Designing a nanobody against a sulfurtransferase

The target is a sulfurtransferase from Gammaproteobacteria, possibly one domain of it: MTHSIEFNGHYFDTDVQGFLKDRLLWSEELGRELARRDGVELTDEHWEVIHYFREYYDDYNIPPPIRMVIRVFKKAFGEEKANSRYLLSLFPEGATKSASKYAGLPKPKNCK

The starting nanobody, numbered sequentially rather than by an antibody scheme: EVQLVESGGGLVQAGGSLRLSCVASGISISSRIMAWYRQPPGNERDWVATISYGSARYADSVKGRFTVSRDNAKNTLYLQMNSLEPEDTATYYCWDSREDIWGQGTLVTVSS

Structure prediction before any mutation:
């Protein structure tokens, strides 16, 4: 039995936690819907992280390490957006997992 | 291979304008977080402007005079510099967030 979500008249295959199986079917509107189902309203600040995750994954097939996100965001946005507390405020259940999900990326691996 | 190549620098009179270009290869610049920095002679690199998903931000010293933009078809990031002042004299660097890399720089000299 496969899992899917219906959105705008289309069905999108997911795992049981809602991670999209085909990241090429992703759109910003689908990302918003995935977040909405978790009770999260995506702001411009969320999108800065989500787009970074998606672009990084396109090149490396892994999510960016959090230390890389912090280093990059310091150079791009300054220290107020470049720390773990900021990322947790946007993604209370963890930035790696939540940003990957809303970016339509595969579920991150639990082990290193 | 990912490369950023800045160009468009030169000698310009105070009050003048220049447009800098940063041509990217090996990556798509669409929706990426990218920035311009500058390094005045004998000083450290200073942040100038960041372009991200949906927005642009500027250092206070350049607000209203400089505009960052990109042309996705040409894979090129631009910095339009107007009302140039001698204090804007510096080597200007393009920065890419995903690779955390810099171009080689282009020198801008503003004469009085």

Every structure and outcome here comes from a model's prediction, and none from an experiment.

Would Y53→W + R98→K be a step backward for this binder?

Result: No, in predicted binding it is more like standing still. In CDR2, Y53 hydrogen-bonds to the target's E28 and lies against W47 and H51, while tryptophan keeps only H51. In CDR3, lysine preserves the salt bridge to target D59 but trades E55 for Y60, and the binder's R32 also pairs with D59. Gains and losses may cancel. The starting design remains the incumbent, our best so far.

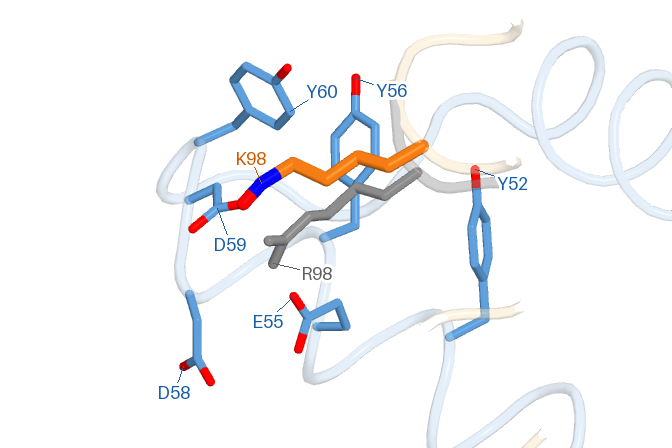
R98→K near target E55, D59 and Y60, with the old side chain gray, the new one orange and target residues blue. The close-ups each come from a single predicted structure, whose polar contacts are dashed; only those that persist from model to model count as bonds in the text.

Is Y53→Q + E99→N something I'd regret ordering?

Result: Probably; predicted binding gets far worse. The mutant cannot be placed reliably on the target, so there are no new contacts to read. It gives up the ring at 53 and the CDR3 glutamate that hydrogen-bonds to target Y60, and either could be responsible. Neither change is kept.

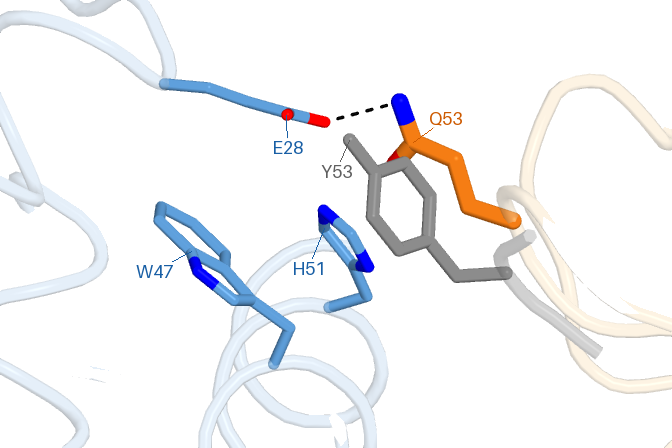
Y53→Q with target E28, W47 and H51.

Is binding lower or higher after S31→G + G54→A?

Result: Higher, by prediction, and this mutant becomes the incumbent. In CDR1, S31 only grazes target E55, and glycine makes no lasting contact. Position 54 in CDR2 makes none before or after. The binder's R32 gains a salt bridge to target D59, but it did so in the first mutant without a net benefit. Altered loop flexibility may help, though the contacts do not settle it.

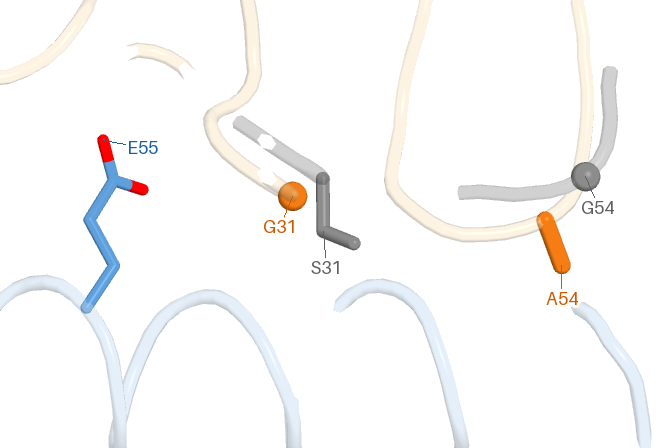
S31→G + G54→A with target E55.

Does S52→K render the binder less effective?

Result: Yes, it is predicted to bind far less effectively and is dropped. This CDR2 serine lightly brushes the target's E48 and F77. Lysine could in principle pair with E48, yet no convincing complex emerges. A long, charged side chain probably fits poorly beside the phenylalanine.

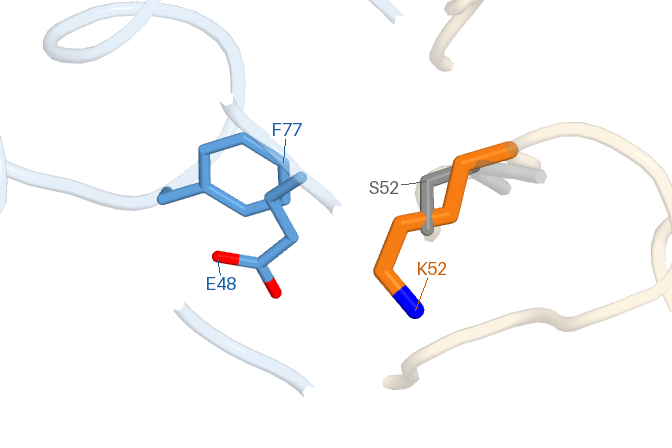
S52→K with target E48 and F77.

Which direction does affinity move with S97→L?

Result: Sharply downward in the prediction, so serine stays. S97 in CDR3 makes only faint contact with target Y52, E55 and V72, and with leucine the binder finds no dependable position. Faint contact need not mean spare room, and leucine may simply be too large.

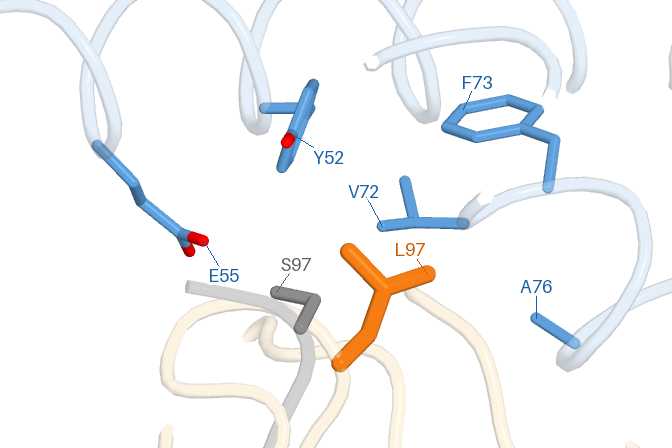
S97→L with target Y52, E55 and V72.

Would S52→T be a step backward?

Result: No, it is a predicted step forward, and we have a new incumbent. Where serine skims the target's E48 and F77, threonine rests firmly against F77, although the binder's T50 loses its own contact with that ring. One added methyl group seems to supply useful nonpolar surface without lysine's length or charge.

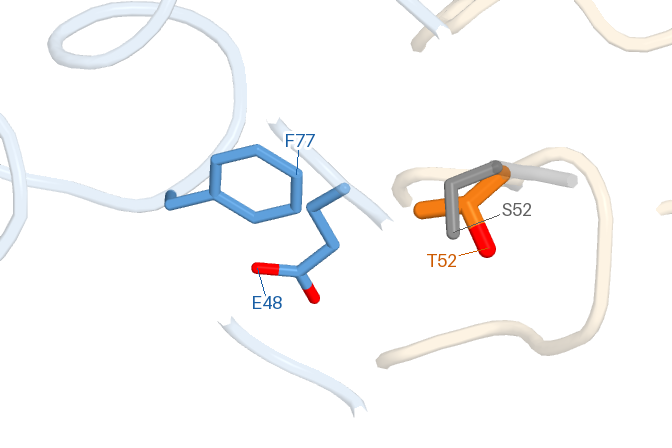
S52→T with target E48 and F77.

Would I regret ordering G31→E + R98→Y?

Result: Not really; predicted binding is about the same, and the incumbent stands. Tyrosine gives up the salt bridge to target D59 and settles against Y52, E55 and Y56. The binder's S97 gains a backbone hydrogen bond to target Y52, and its D100 reaches V72. Meanwhile, the new E31 puts a negative charge beside target E55, which R32 no longer leans on. That repulsion might mask a benefit from the ring, but the pair cannot tell us.

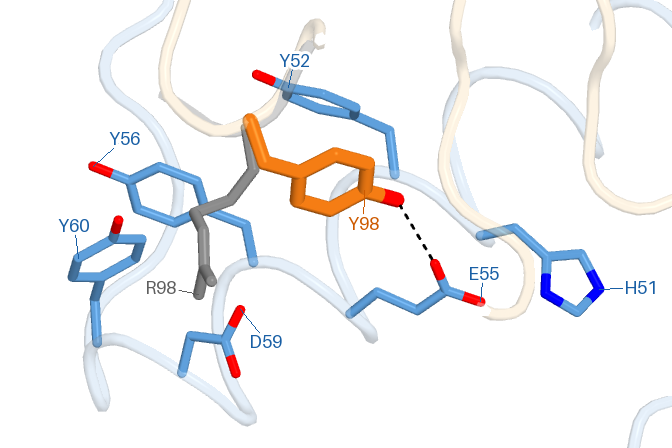
R98→Y with target Y52, E55, Y56 and D59.

Is binding lower or higher after S30→R + T50→L?

Result: Far lower, the model predicts, with no trustworthy bound arrangement, so both are discarded. S30 in CDR1 has no steady contact to lose. T50 in CDR2 sits against target A76 and hydrogen-bonds to its backbone, which leucine's side chain cannot do. That makes T50→L the likelier cause, though it is not tested alone.

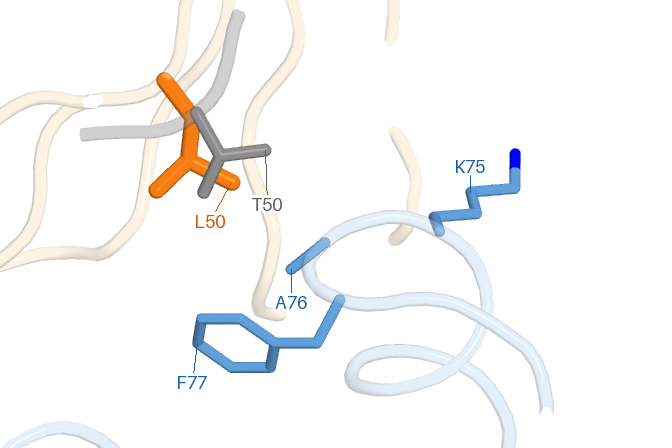
T50→L with target K75, A76 and F77.

Does T52→S + D100→M make the binder less effective?

Result: Yes, it is less effective as modelled, and both are set aside. Serine undoes the earlier gain against target F77. In CDR3, D100 forms salt bridges with the target's R71 and K75, whereas methionine only lies along R71 and V72. The binder's Y53 also loses target W47, and its E99 loses the bond to Y60. Both changes plausibly contribute.

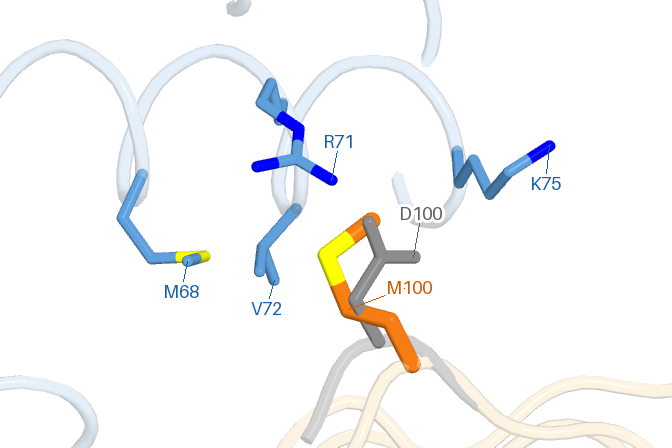
D100→M with target R71, V72 and K75.

Which way does affinity move with Y53→Q alone?

Result: Downward, by prediction, so tyrosine stays. In the incumbent, Y53 spans the target's W47 and H51, while glutamine reaches only H51. Tryptophan also lost W47 without an overall penalty, albeit alongside another change, so a broad aromatic surface may matter more than that particular contact.

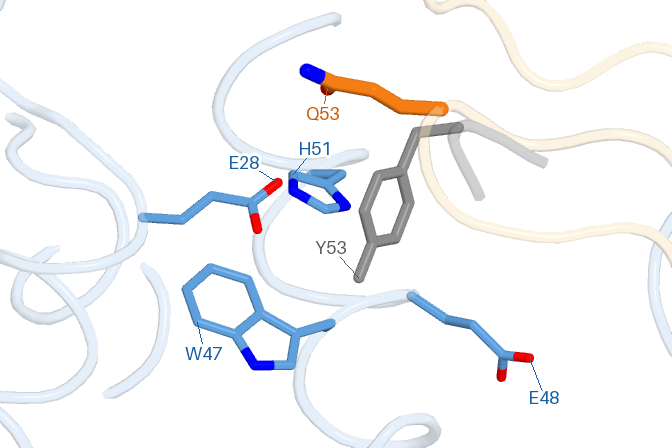
Y53→Q with target W47 and H51.

Would D100→N be a step backward?

Result: Yes, predicted binding worsens, and aspartate is retained. Asparagine still touches target K75, but the salt bridges to R71 and K75 are gone. Because the two side chains are nearly the same shape, this is good evidence that the negative charge matters here.

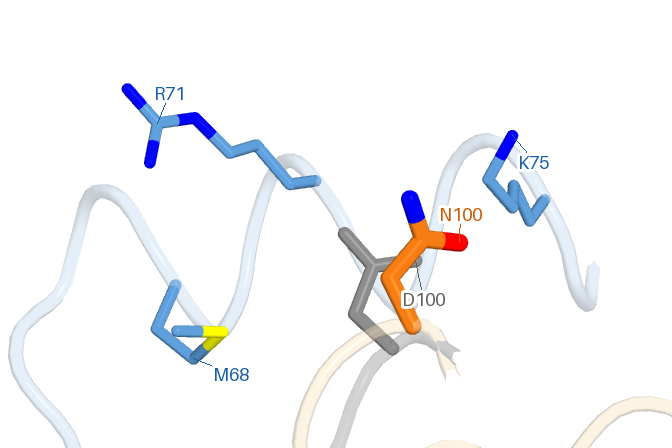
D100→N with target R71 and K75.

Is R57→Y + W95→Y an order I'd regret?

Result: Probably; binding is predicted to be far worse, and neither is kept. In CDR2, tyrosine escapes R57's closeness to the like-charged target K81 and stays against F77, exchanging a hydrogen bond to that residue's backbone for one to E48. In CDR3, W95 covers target V72, K75 and A76, but tyrosine reaches only K75, which the binder's W102 now leaves. Lost nonpolar coverage is a plausible cause, though we cannot separate the changes.

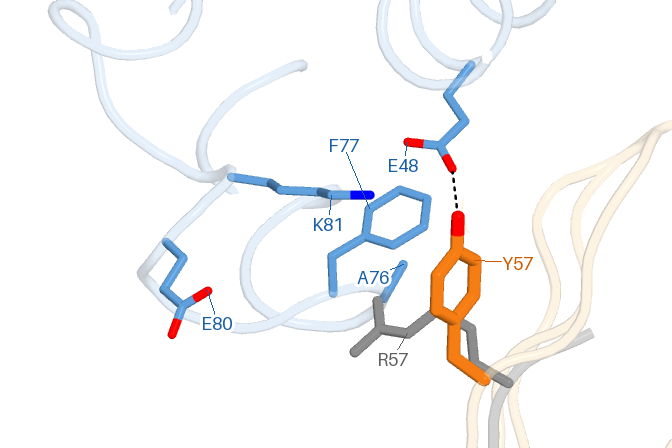
R57→Y with target E48, F77 and K81.

Is binding lower or higher after S97→Y?

Result: Much lower in the prediction, and the incumbent holds. Serine here just brushes target Y52, M68 and V72, and the tyrosine mutant yields no credible complex. As with leucine, crowding is a reasonable guess, since keeping a hydroxyl does not rescue the larger side chain.

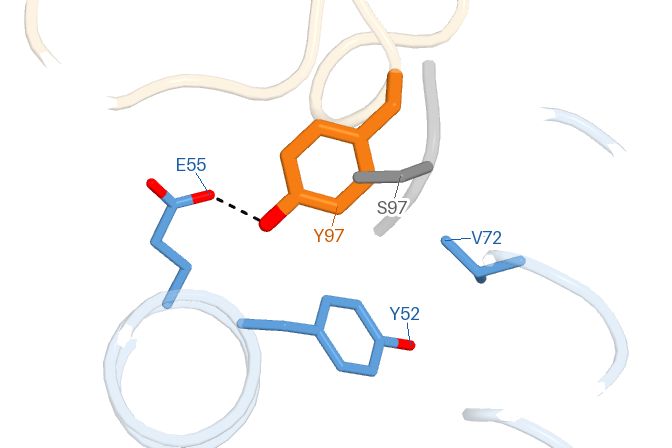
S97→Y with target Y52, E55 and V72.

Does S97→F leave the binder less effective?

Result: Yes, its expected binding is far weaker, and it too is dropped. Phenylalanine might seem suited to the target's Y52 and V72, but again the model cannot seat the binder with confidence. Leucine, tyrosine and phenylalanine all fare alike, which points to size as the problem.

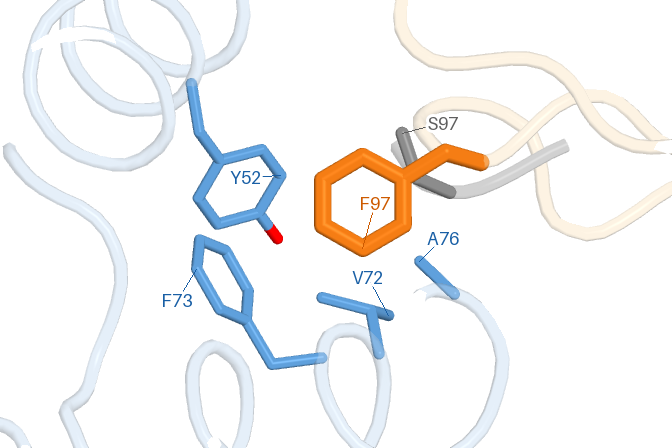
S97→F with target Y52, V72 and F73.

Where does affinity go with I33→S?

Result: Steeply downward, as computed, so isoleucine stays. I33 in CDR1 nestles among the target's aromatic Y52, F73 and F77. With small, polar serine, no reliable binding arrangement remains, suggesting that this hydrophobic contact anchors the interface.

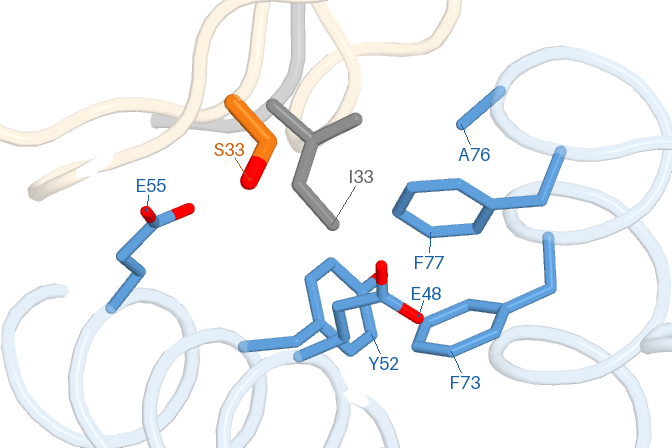
I33→S with target Y52, F73 and F77.

Would R32→H + R98→H be a step backward?

Result: No, it is a large predicted step forward, and this mutant takes over as incumbent. The CDR1 and CDR3 arginines both form salt bridges with target D59, and both histidines hydrogen-bond to it instead. H32 gives up arginine's contacts with target E55, while H98 fits against Y52, E55, Y56 and Y60. The binder's I27 now meets target D59, its S97 bonds through the backbone to Y52, and its D100 reaches V72.

Tyrosine at 98 made many of these contacts but lacked the bond to D59. Histidine may succeed by combining a ring with that bond, although the credit belongs to the pair of changes.

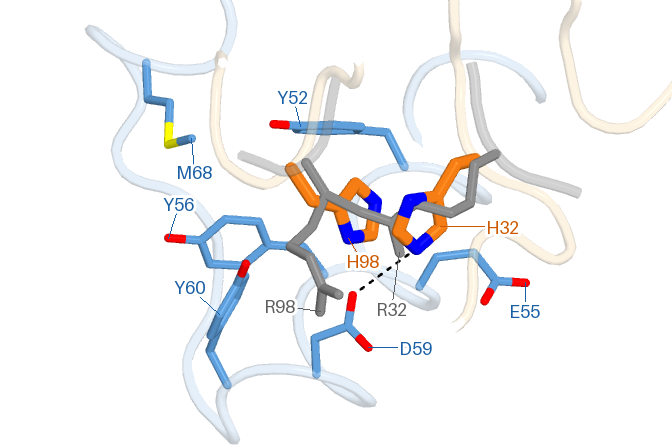
R32→H + R98→H with target Y52, E55, Y56, D59 and Y60.

Would I regret ordering I27→V + Y53→M?

Result: Probably; modelled binding is far worse, and both are rejected. In CDR1, the shorter valine hardly reaches target D59, which isoleucine rests against. Methionine at 53 keeps target H51 but loses W47, as glutamine did. This fits a preference for a ring at 53, though valine may share the blame.

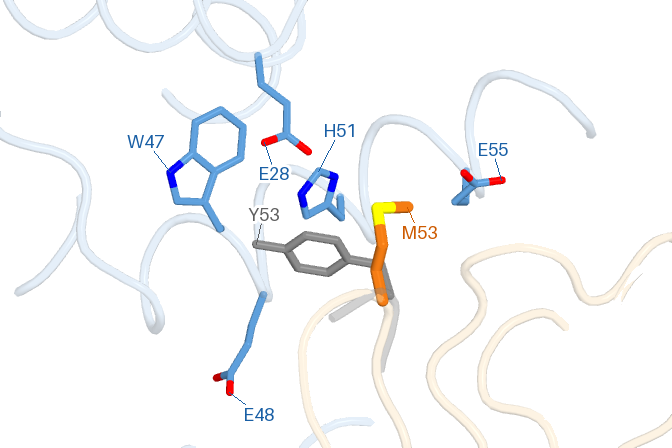
Y53→M with target W47 and H51.

Is binding lower or higher after D100→T?

Result: Far lower by prediction, so aspartate stays. Threonine loses the salt bridges to target R71 and K75 and only skims M68 and V72. The losses spread, as the binder's I27 leaves target D59, I33 leaves F73, and S97 loses its bond to Y52. A new backbone bond from H98 to target Y60 does not compensate. D100 may help hold the whole binder in position.

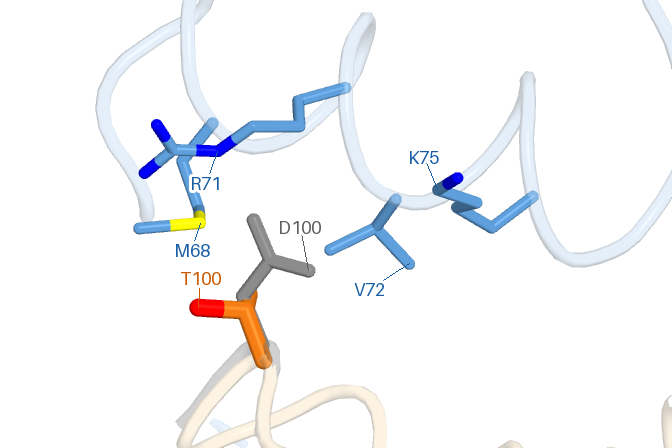
D100→T with target M68, R71, V72 and K75.

The best design overall carries S31→G + R32→H + S52→T + G54→A + R98→H. It is predicted to bind far better than the start, with a confidently modelled interface: EVQLVESGGGLVQAGGSLRLSCVASGISISGHIMAWYRQPPGNERDWVATITYASARYADSVKGRFTVSRDNAKNTLYLQMNSLEPEDTATYYCWDSHEDIWGQGTLVTVSS

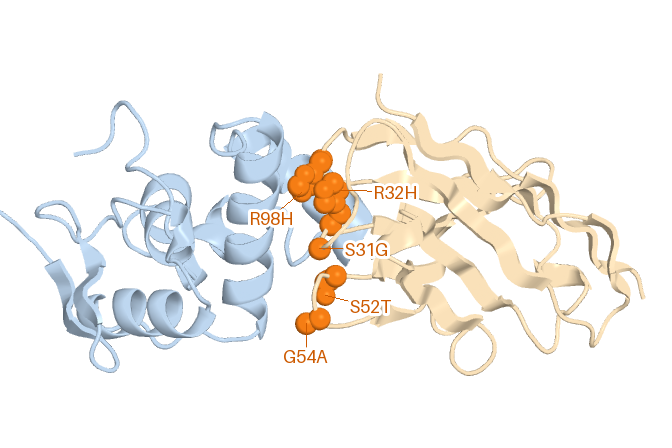
The final complex, with the target pale blue, the binder pale orange and side chains that differ from the start as orange spheres.

So what does this target want from a binder? On its largely helical site, the predictions favor hydrophobic I33 among target Y52, F73 and F77, threonine at 52 beside F77, and an aromatic residue at 53 near W47 and H51. They favor a negative charge at 100, facing target R71 and K75. Around target D59, they prefer histidines at 32 and 98 to arginines, tested as a pair, with H98 also lying against Y52, E55, Y56 and Y60. G31 and A54 help together, for reasons the contacts leave unclear.

The evidence is less direct for keeping W95 over target V72, K75 and A76, T50 bonded to the backbone of A76, and I27, R57 and E99, since each was changed only alongside another residue. The framework's Y37 and W102 both contact target K75 but remain untested.

The predictions argue against bulk at 97, lysine at 52, a small polar residue at 33, a flexible non-aromatic side chain at 53, and any loss of charge at 100.